How does a small helical protein grip a surface that mixes oily side chains with charged ones? The site on this target, a HIT family protein, poses that problem: nonpolar groups need covering, while the charges and backbone groups beside them need partners or access to water.

Target sequence: MEDCLFCKIIKGEIPSYKIWEDENFFAFLDINPINPGHTILVPRKHLDYIFDLEEPLYSEIFRTVKKLSKPLKRAIGAERIALAIEGFVVPHIHIHLIPVNKVNDLDPNRAKKSSPEELLTIAEKVKALIKF

Starting binder, a 70-residue minibinder: QEEEDRREYVYKMELDYLLSAAESMGGYSEERLRKAIRKFAEELRSYLESNPGGDEEFLRENPDARRVLQ

This is the structural model for those sequences.
């Protein structure tokens, strides 16, 4: 009787550092970021594998990635926003948007817990720059 | 065994989100947070009771979980 962590976060049953949502998607900060501003984007629909996602949601999640990347990059001041999709631990589609500045920044072994104060500060900065 | 490791990793992630909210001093209503912690504690306790032998290792690796279960 397993319940999905990301479904719980979308429903507000588990708290998160939300930066944006709409009728189909929800975006929040990873509390064990690879770099400051590491963001998780999920569809509200519970599906395990990204390539089982059908249109129009399949196209829309990637449009949403592009839309979120600008305020995220600006808020953090990063060189780029990197993307990763893996999904072996939480069986709910999620795309990582990770601020990166150099070669090999996208290394999961670099992830470490961030303080609540830093996460709140980053979430407020990103939300202030979102205009859609 | 791999399924148990995955589920325990997910419980650790869930605990991390709960504790981060508790430390942030008001990103989430106090009533909702207490309810979420209580529900988490119930689910974790049930899981650990059905997996004897593994419970002390999980609690040793996640000492804050021990407090939540009380």
């Amino acid at each position: 009787m397993e319940d999905c962590l990301f479904c719980k976060i979308i429903k507000g049953e588990i708290p998160s550092y939300k930066i944006w949502e709409d009728e189909n998607f929800f975006a929040f900060l990873d509390i064990n970021p690879i770099n400051p501003g590491h963001t998780i984007l999920v569809p509200r629909k519970h599906l395990d594998y990204i390539f089982d996602l059908e249109e129009p949601l399949y196209s829309e999640i990637f449009r949403t990635v592009k839309k979120l990347s600008k305020p995220l990059k600006r808020a953090i001041g990063a060189e780029r926003i990197a993307l990763a999709i893996e999904g072996f631990v939480v069986p709910h589609i999620h795309i990582h948007l990770i601020p990166v500045n150099k070669v090999n920044d996208l290394d999961p072994n670099r992830a470490k817990k961030s303080s609540p104060e830093e996460l709140l500060t980053i979430a407020e900065k990103v939300k202030a720059l979102i205009k859609f | 065994q791999e399924e148990e490791d995955r589920r325990e990793y997910v419980y650790k992630m869930e605990l991390d989100y709960l504790l981060s909210a508790a430390e942030s001093m008001g990103g989430y209503s106090e009533e909702r947070l207490r309810k979420a912690i209580r529900k988490f504690a119930e689910e974790l306790r049930s899981y650990l009771e059905s997996n004897p032998g593994g419970d002390e290792e999980f609690l040793r690796e996640n000492p804050d979980a021990r407090r939540v279960l009380q």

At the start, the binder's first helix lies across target L5, I9, I14, P15, I31 and V89, and its second helix forms salt bridges with target K8 and E13. All structures here are predicted, and every binding outcome is computed from them, not measured. Substitutions are always in the binder, and each trial is compared with the reference, the best design so far.

## Trial 1: A36E and E43P

What happens when the second helix takes both A36E and E43P?

Result: Computed binding goes down sharply, and the starting design remains the reference. Binder A36 only grazes target E13, while E43 pairs with target K8. The variant has no reliable placement, so its contacts are unknown. A glutamate at 36 may repel target E13, and proline both removes the charge at 43 and tends to disrupt helices. Either could be responsible.

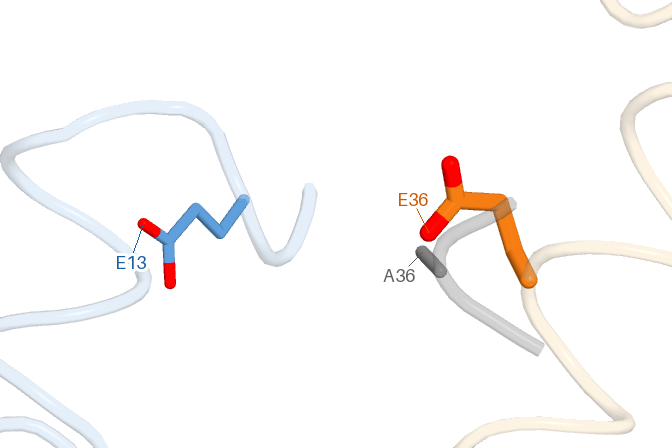
A36E near target E13, with the old side chain gray, the new one orange and target residues blue. Throughout, dashed lines are the polar contacts of just the one model drawn; a bond that most other predictions lack is treated as absent in the text.

## Trial 2: E14D and A36H

How does the binder respond to E14D together with A36H?

Result: It is predicted to bind far worse, and the pair is dropped. Binder E14, on the first helix, rests against target L5 and I14 and forms a salt bridge with K8. Aspartate keeps the charge but may lack the reach, while histidine may crowd the space beside target E13. With no dependable model of the complex, both explanations remain guesses.

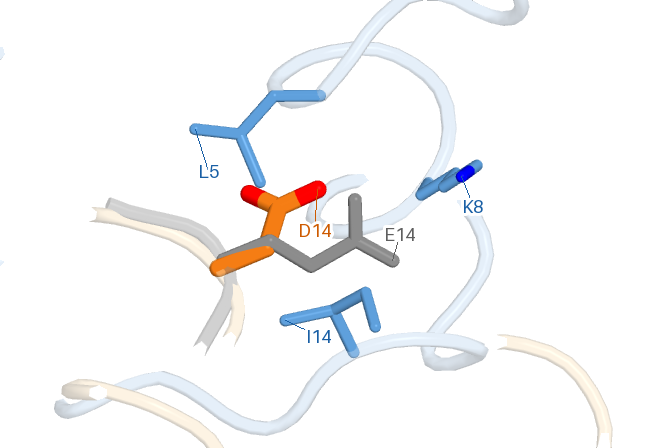
E14D, laid onto the earlier design's pose, with target L5, K8 and I14.

## Trial 3: V10I, S50A and D55R

What do V10I, S50A and D55R do, spread over three helices?

Result: Computed binding is essentially unchanged, so the reference stays. Isoleucine at 10 brushes target L5 and V89, just as valine does. Positions 50 and 55 make no lasting contact before or after, which probably explains why even a charge reversal is tolerated.

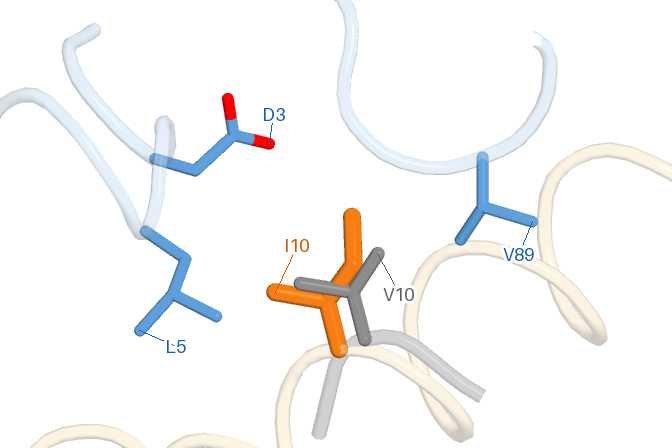
V10I with target D3, L5 and V89.

## Trial 4: R7Q, D16A and E43R

How do the charge changes R7Q, D16A and E43R add up?

Result: The variant is predicted to bind about as well, and is not kept. A16 loses aspartate's salt bridge to target K113, and R43 puts a positive charge against target K8. Binder R32 also loses its hydrogen bond to the target G12 backbone, while Q7 only skims target D3. New packing of binder M13 on target I31 and binder E14 on target K8 may compensate. Neither lost salt bridge seems indispensable here.

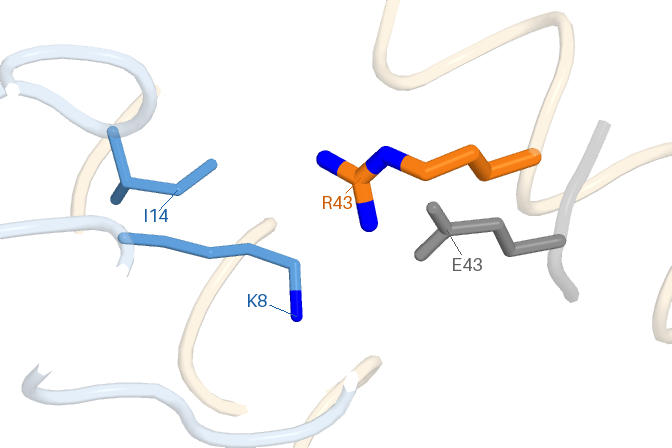
E43R with target K8 and I14.

## Trial 5: R6F and S24M

What follows when R6F and S24M replace two polar side chains?

Result: The pair is predicted to destabilize the complex severely and is discarded. Binder R6 lies against target V89 and hydrogen bonds to its backbone, while S24, in the loop after the first helix, touches target P116. Phenylalanine cannot donate that bond, and methionine needs more room than serine. No trustworthy pose emerges to distinguish these possibilities.

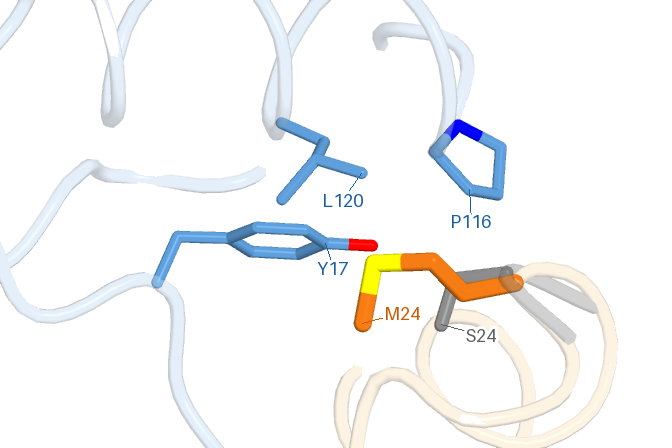
S24M with target Y17, P116 and L120.

## Trial 6: K39R

Does it matter which base sits on the second helix, as in K39R?

Result: Computed binding holds steady, and lysine stays. Either side chain forms the salt bridge with target E13. Nearby, binder Y28 gains packing on target I14 and a hydrogen bond to the target E13 backbone, while binder Y17 loses touch with target I14.

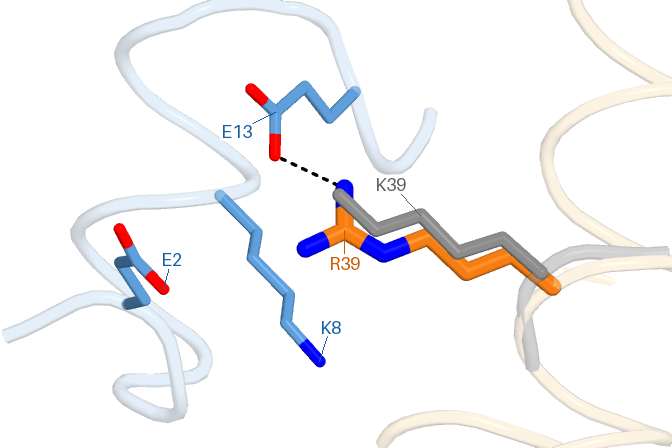
K39R with target E2, K8 and E13.

## Trial 7: V10I, D16E and L33I

What comes of combining V10I, D16E and L33I?

Result: Computed binding goes up, and all three enter the new reference. The longer E16 keeps the salt bridge to target K113 and trades packing on target I31 for a hydrogen bond to N32. I10 touches the target only lightly, and I33 has no lasting contact. Binder Y28 shifts its hydrogen bond from the backbone of target G12 to that of S16. Glutamate's reach is a plausible cause, but nothing isolates it.

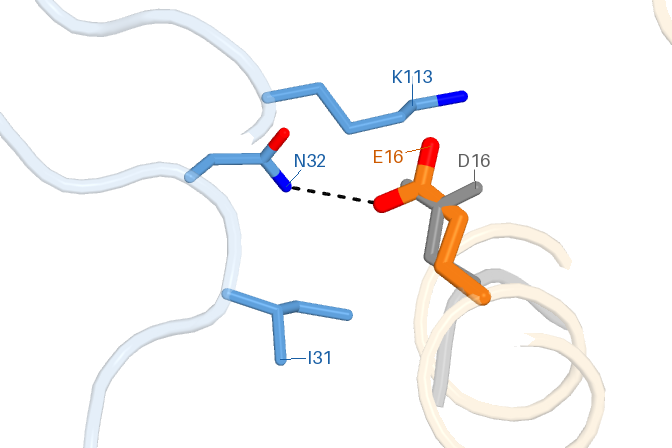
D16E with target I31, N32 and K113.

## Trial 8: Y17F, G26I and Y28L

What is the effect of the nonpolar trio Y17F, G26I and Y28L?

Result: This design is predicted to bind much worse and is set aside. Binder F17 keeps the tyrosine's neighbours, target L5, I9, I14, S16, F28 and I31. In the loop, I26 adds packing on target Y17 and L120, while L28 still meets target P15 but loses the hydrogen bond to S16. Binder L18 slips off target I14. These contacts hardly explain so large a drop; losing the ring at 28, the hydroxyl at 17 or glycine's flexibility might contribute.

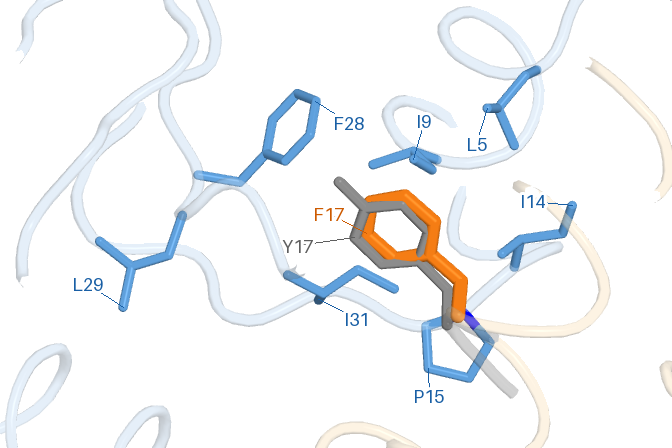
Y17F with target L5, I9, I14, P15, F28, L29 and I31.

## Trial 9: S24A and K39R

How does S24A fare alongside K39R?

Result: Computed binding goes down, and neither is retained. Binder S24 hydrogen bonds to target Y17 and touches Y17, P116 and L120; alanine keeps only the packing on Y17. R39 preserves the bridge to target E13. Elsewhere, binder R6 loses packing on target V89, and binder Y28 its bond to target S16. Since K39R alone was neutral in an earlier reference, S24A is the likelier cause.

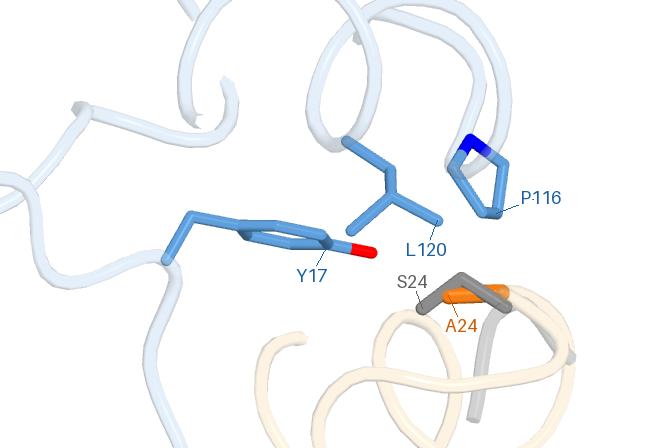
S24A with target Y17, P116 and L120.

## Trial 10: L18I and K39R

And if the partner of K39R is L18I?

Result: The pair is predicted to stabilize the complex, and this becomes the reference. On the first helix, L18 touches target I14 and P15, whereas I18 touches only P15. R39 lies along target E13 while keeping the salt bridge. Isoleucine's branching may fit better here, but the contacts do not clearly explain the gain, and L18I is never tried alone.

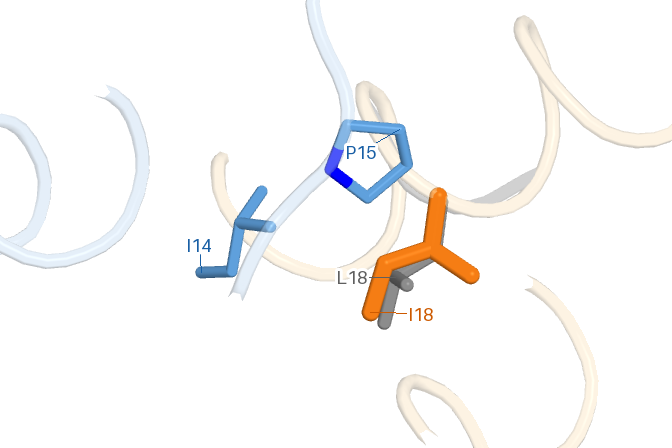
L18I with target I14 and P15.

## Trial 11: R6M, A21L and E23I

What happens when the first helix receives R6M, A21L and E23I?

Result: Computed binding falls steeply, leaving the reference as it is. Binder R6 hydrogen bonds to the target V89 backbone, A21 sits against target P15, and E23 against target P116. The variant cannot be placed with confidence. Leucine may overfill alanine's space, and methionine cannot make arginine's bond. Both trials replacing R6 fare badly, though each includes other substitutions.

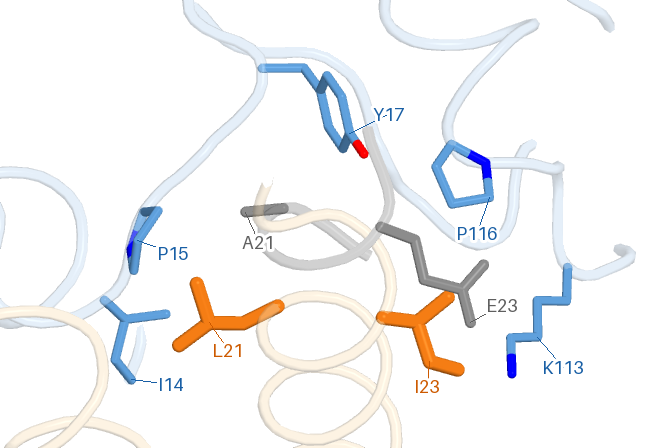
A21L and E23I with target I14, P15, Y17, K113 and P116.

## Trial 12: Y28F

What does removing one hydroxyl from the loop, through Y28F, do?

Result: The binder is predicted to bind better, and Y28F joins the reference. Tyrosine touches target P15 and hydrogen bonds to the S16 backbone; phenylalanine gives up that bond and lies across target P15, S16 and Y17. Binder E14 gains packing on target K8, and binder R32 on target P15. The gain comes even though binder E23 and S24 leave target P116 and S24 loses its bond to target Y17. This substitution stands alone, so it earns the credit, probably by letting the ring settle more broadly.

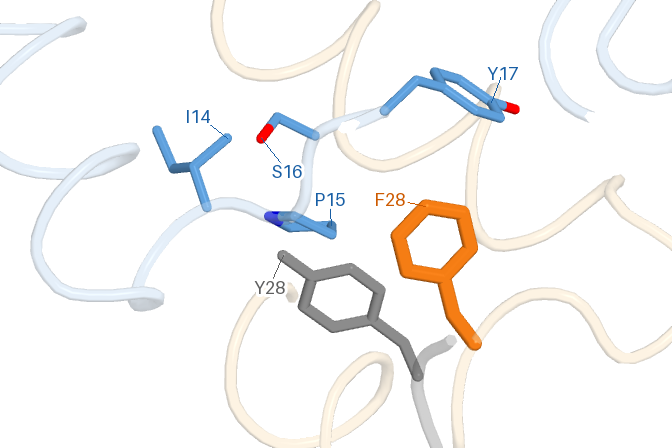
Y28F with target I14, P15, S16 and Y17.

## Trial 13: L48F

What about an aromatic ring on the second helix, with L48F?

Result: Computed binding shows no real change, and leucine stays. Neither residue makes sustained contact with the target, so the ring presumably has nothing there to grip.

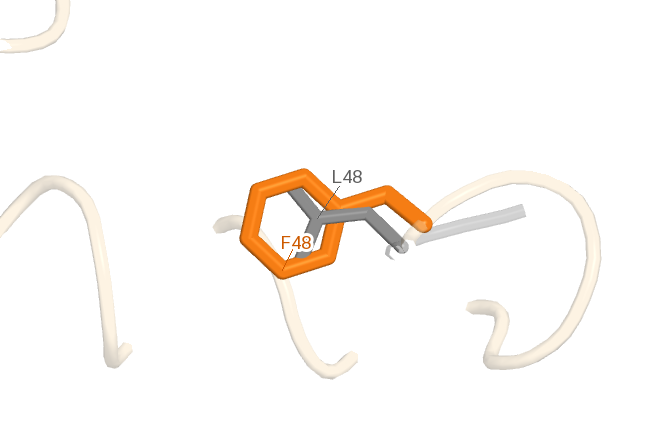
L48F, with no target residue close enough to draw.

## Trial 14: D5E

How does lengthening an acid early in the first helix, through D5E, play out?

Result: The complex is predicted to be about as stable, and the reference stands. Unlike position 16, position 5 has no steady target partner with either acid.

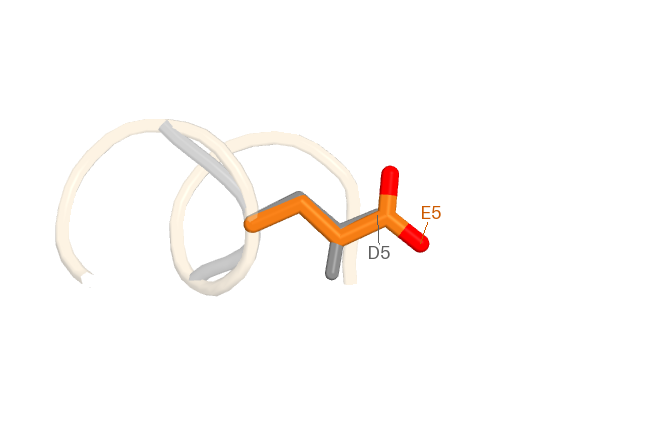
D5E, with no target residue close enough to draw.

## Trial 15: Y17A and R39E

What do Y17A and R39E do together?

Result: They are predicted to destabilize the complex greatly and are not adopted. Binder Y17 nestles among target I9, I14, S16, F28 and I31, a space alanine cannot fill. R39E replaces the partner of target E13 with a like charge. No reliable pose results, and the blame cannot be divided.

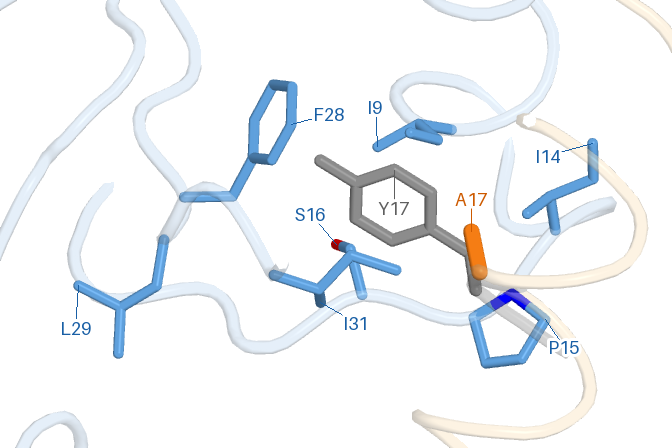
Y17A, laid onto the earlier design's pose, with target I9, I14, P15, S16, F28, L29 and I31.

## Trial 16: E16D and S20D

What happens with two aspartates on the first helix, E16D and S20D?

Result: Computed binding goes down, so the reference is unchanged. D16 loses the hydrogen bond to target N32 and merely grazes I31. D20 still hydrogen bonds to target Y17 and adds packing on P116 and a salt bridge to K113, but loses serine's backbone hydrogen bond with that tyrosine. The added contacts apparently do not repay the losses, though either substitution could be at fault.

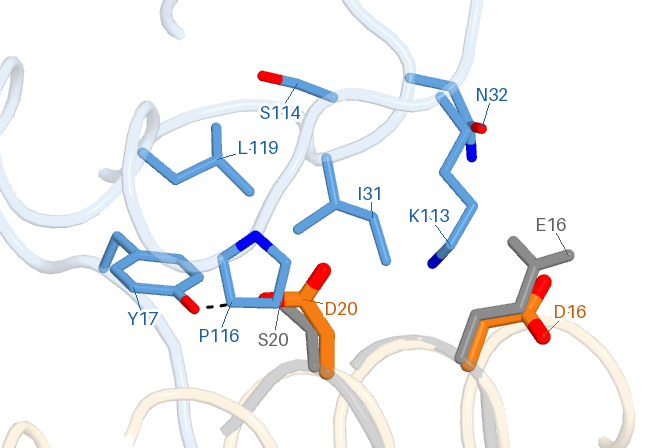
E16D and S20D with target Y17, I31, N32, K113 and P116.

## What this target wants

The best design is the one from trial 12, carrying V10I, D16E, L18I, Y28F, L33I and K39R. It is predicted to bind far better than the start, with a confidently modelled interface.

Final binder: QEEEDRREYIYKMELEYILSAAESMGGFSEERIRKAIRRFAEELRSYLESNPGGDEEFLRENPDARRVLQ

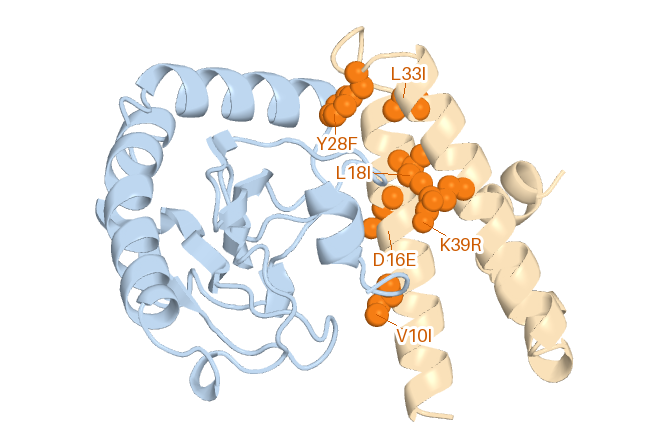
The final complex, with the target pale blue, the binder pale orange and side chains that differ from the start as orange spheres.

The predictions favor a nonpolar centre: binder Y17 filling the patch around target I9, I14, F28 and I31, with binder I18, A21, F28, R32 and I33 gathered around target P15. Phenylalanine over tyrosine at binder position 28 is the one gain traced to a single substitution. Binder R6 and Y9 cover target V89, and binder M13 covers target L5.

Around that centre, they favor polar side chains of suitable reach: glutamate at binder 14 for target K8, glutamate at 16 for target N32, serine at 20 for target Y17, and a positive charge at 39 for target E13. Binder E43 also pairs with target K8 but seems more negotiable.

The patterns to avoid come from combined substitutions, so they are tentative: removing the ring at binder 17 or 28, replacing R6 or S24 with nonpolar residues, enlarging A21 or A36, shortening the glutamates at 14 and 16, reversing the charge at 39, and putting proline in the second helix. Changes at binder 5, 48, 50 and 55, which lack steady target contact, leave computed binding about where it is.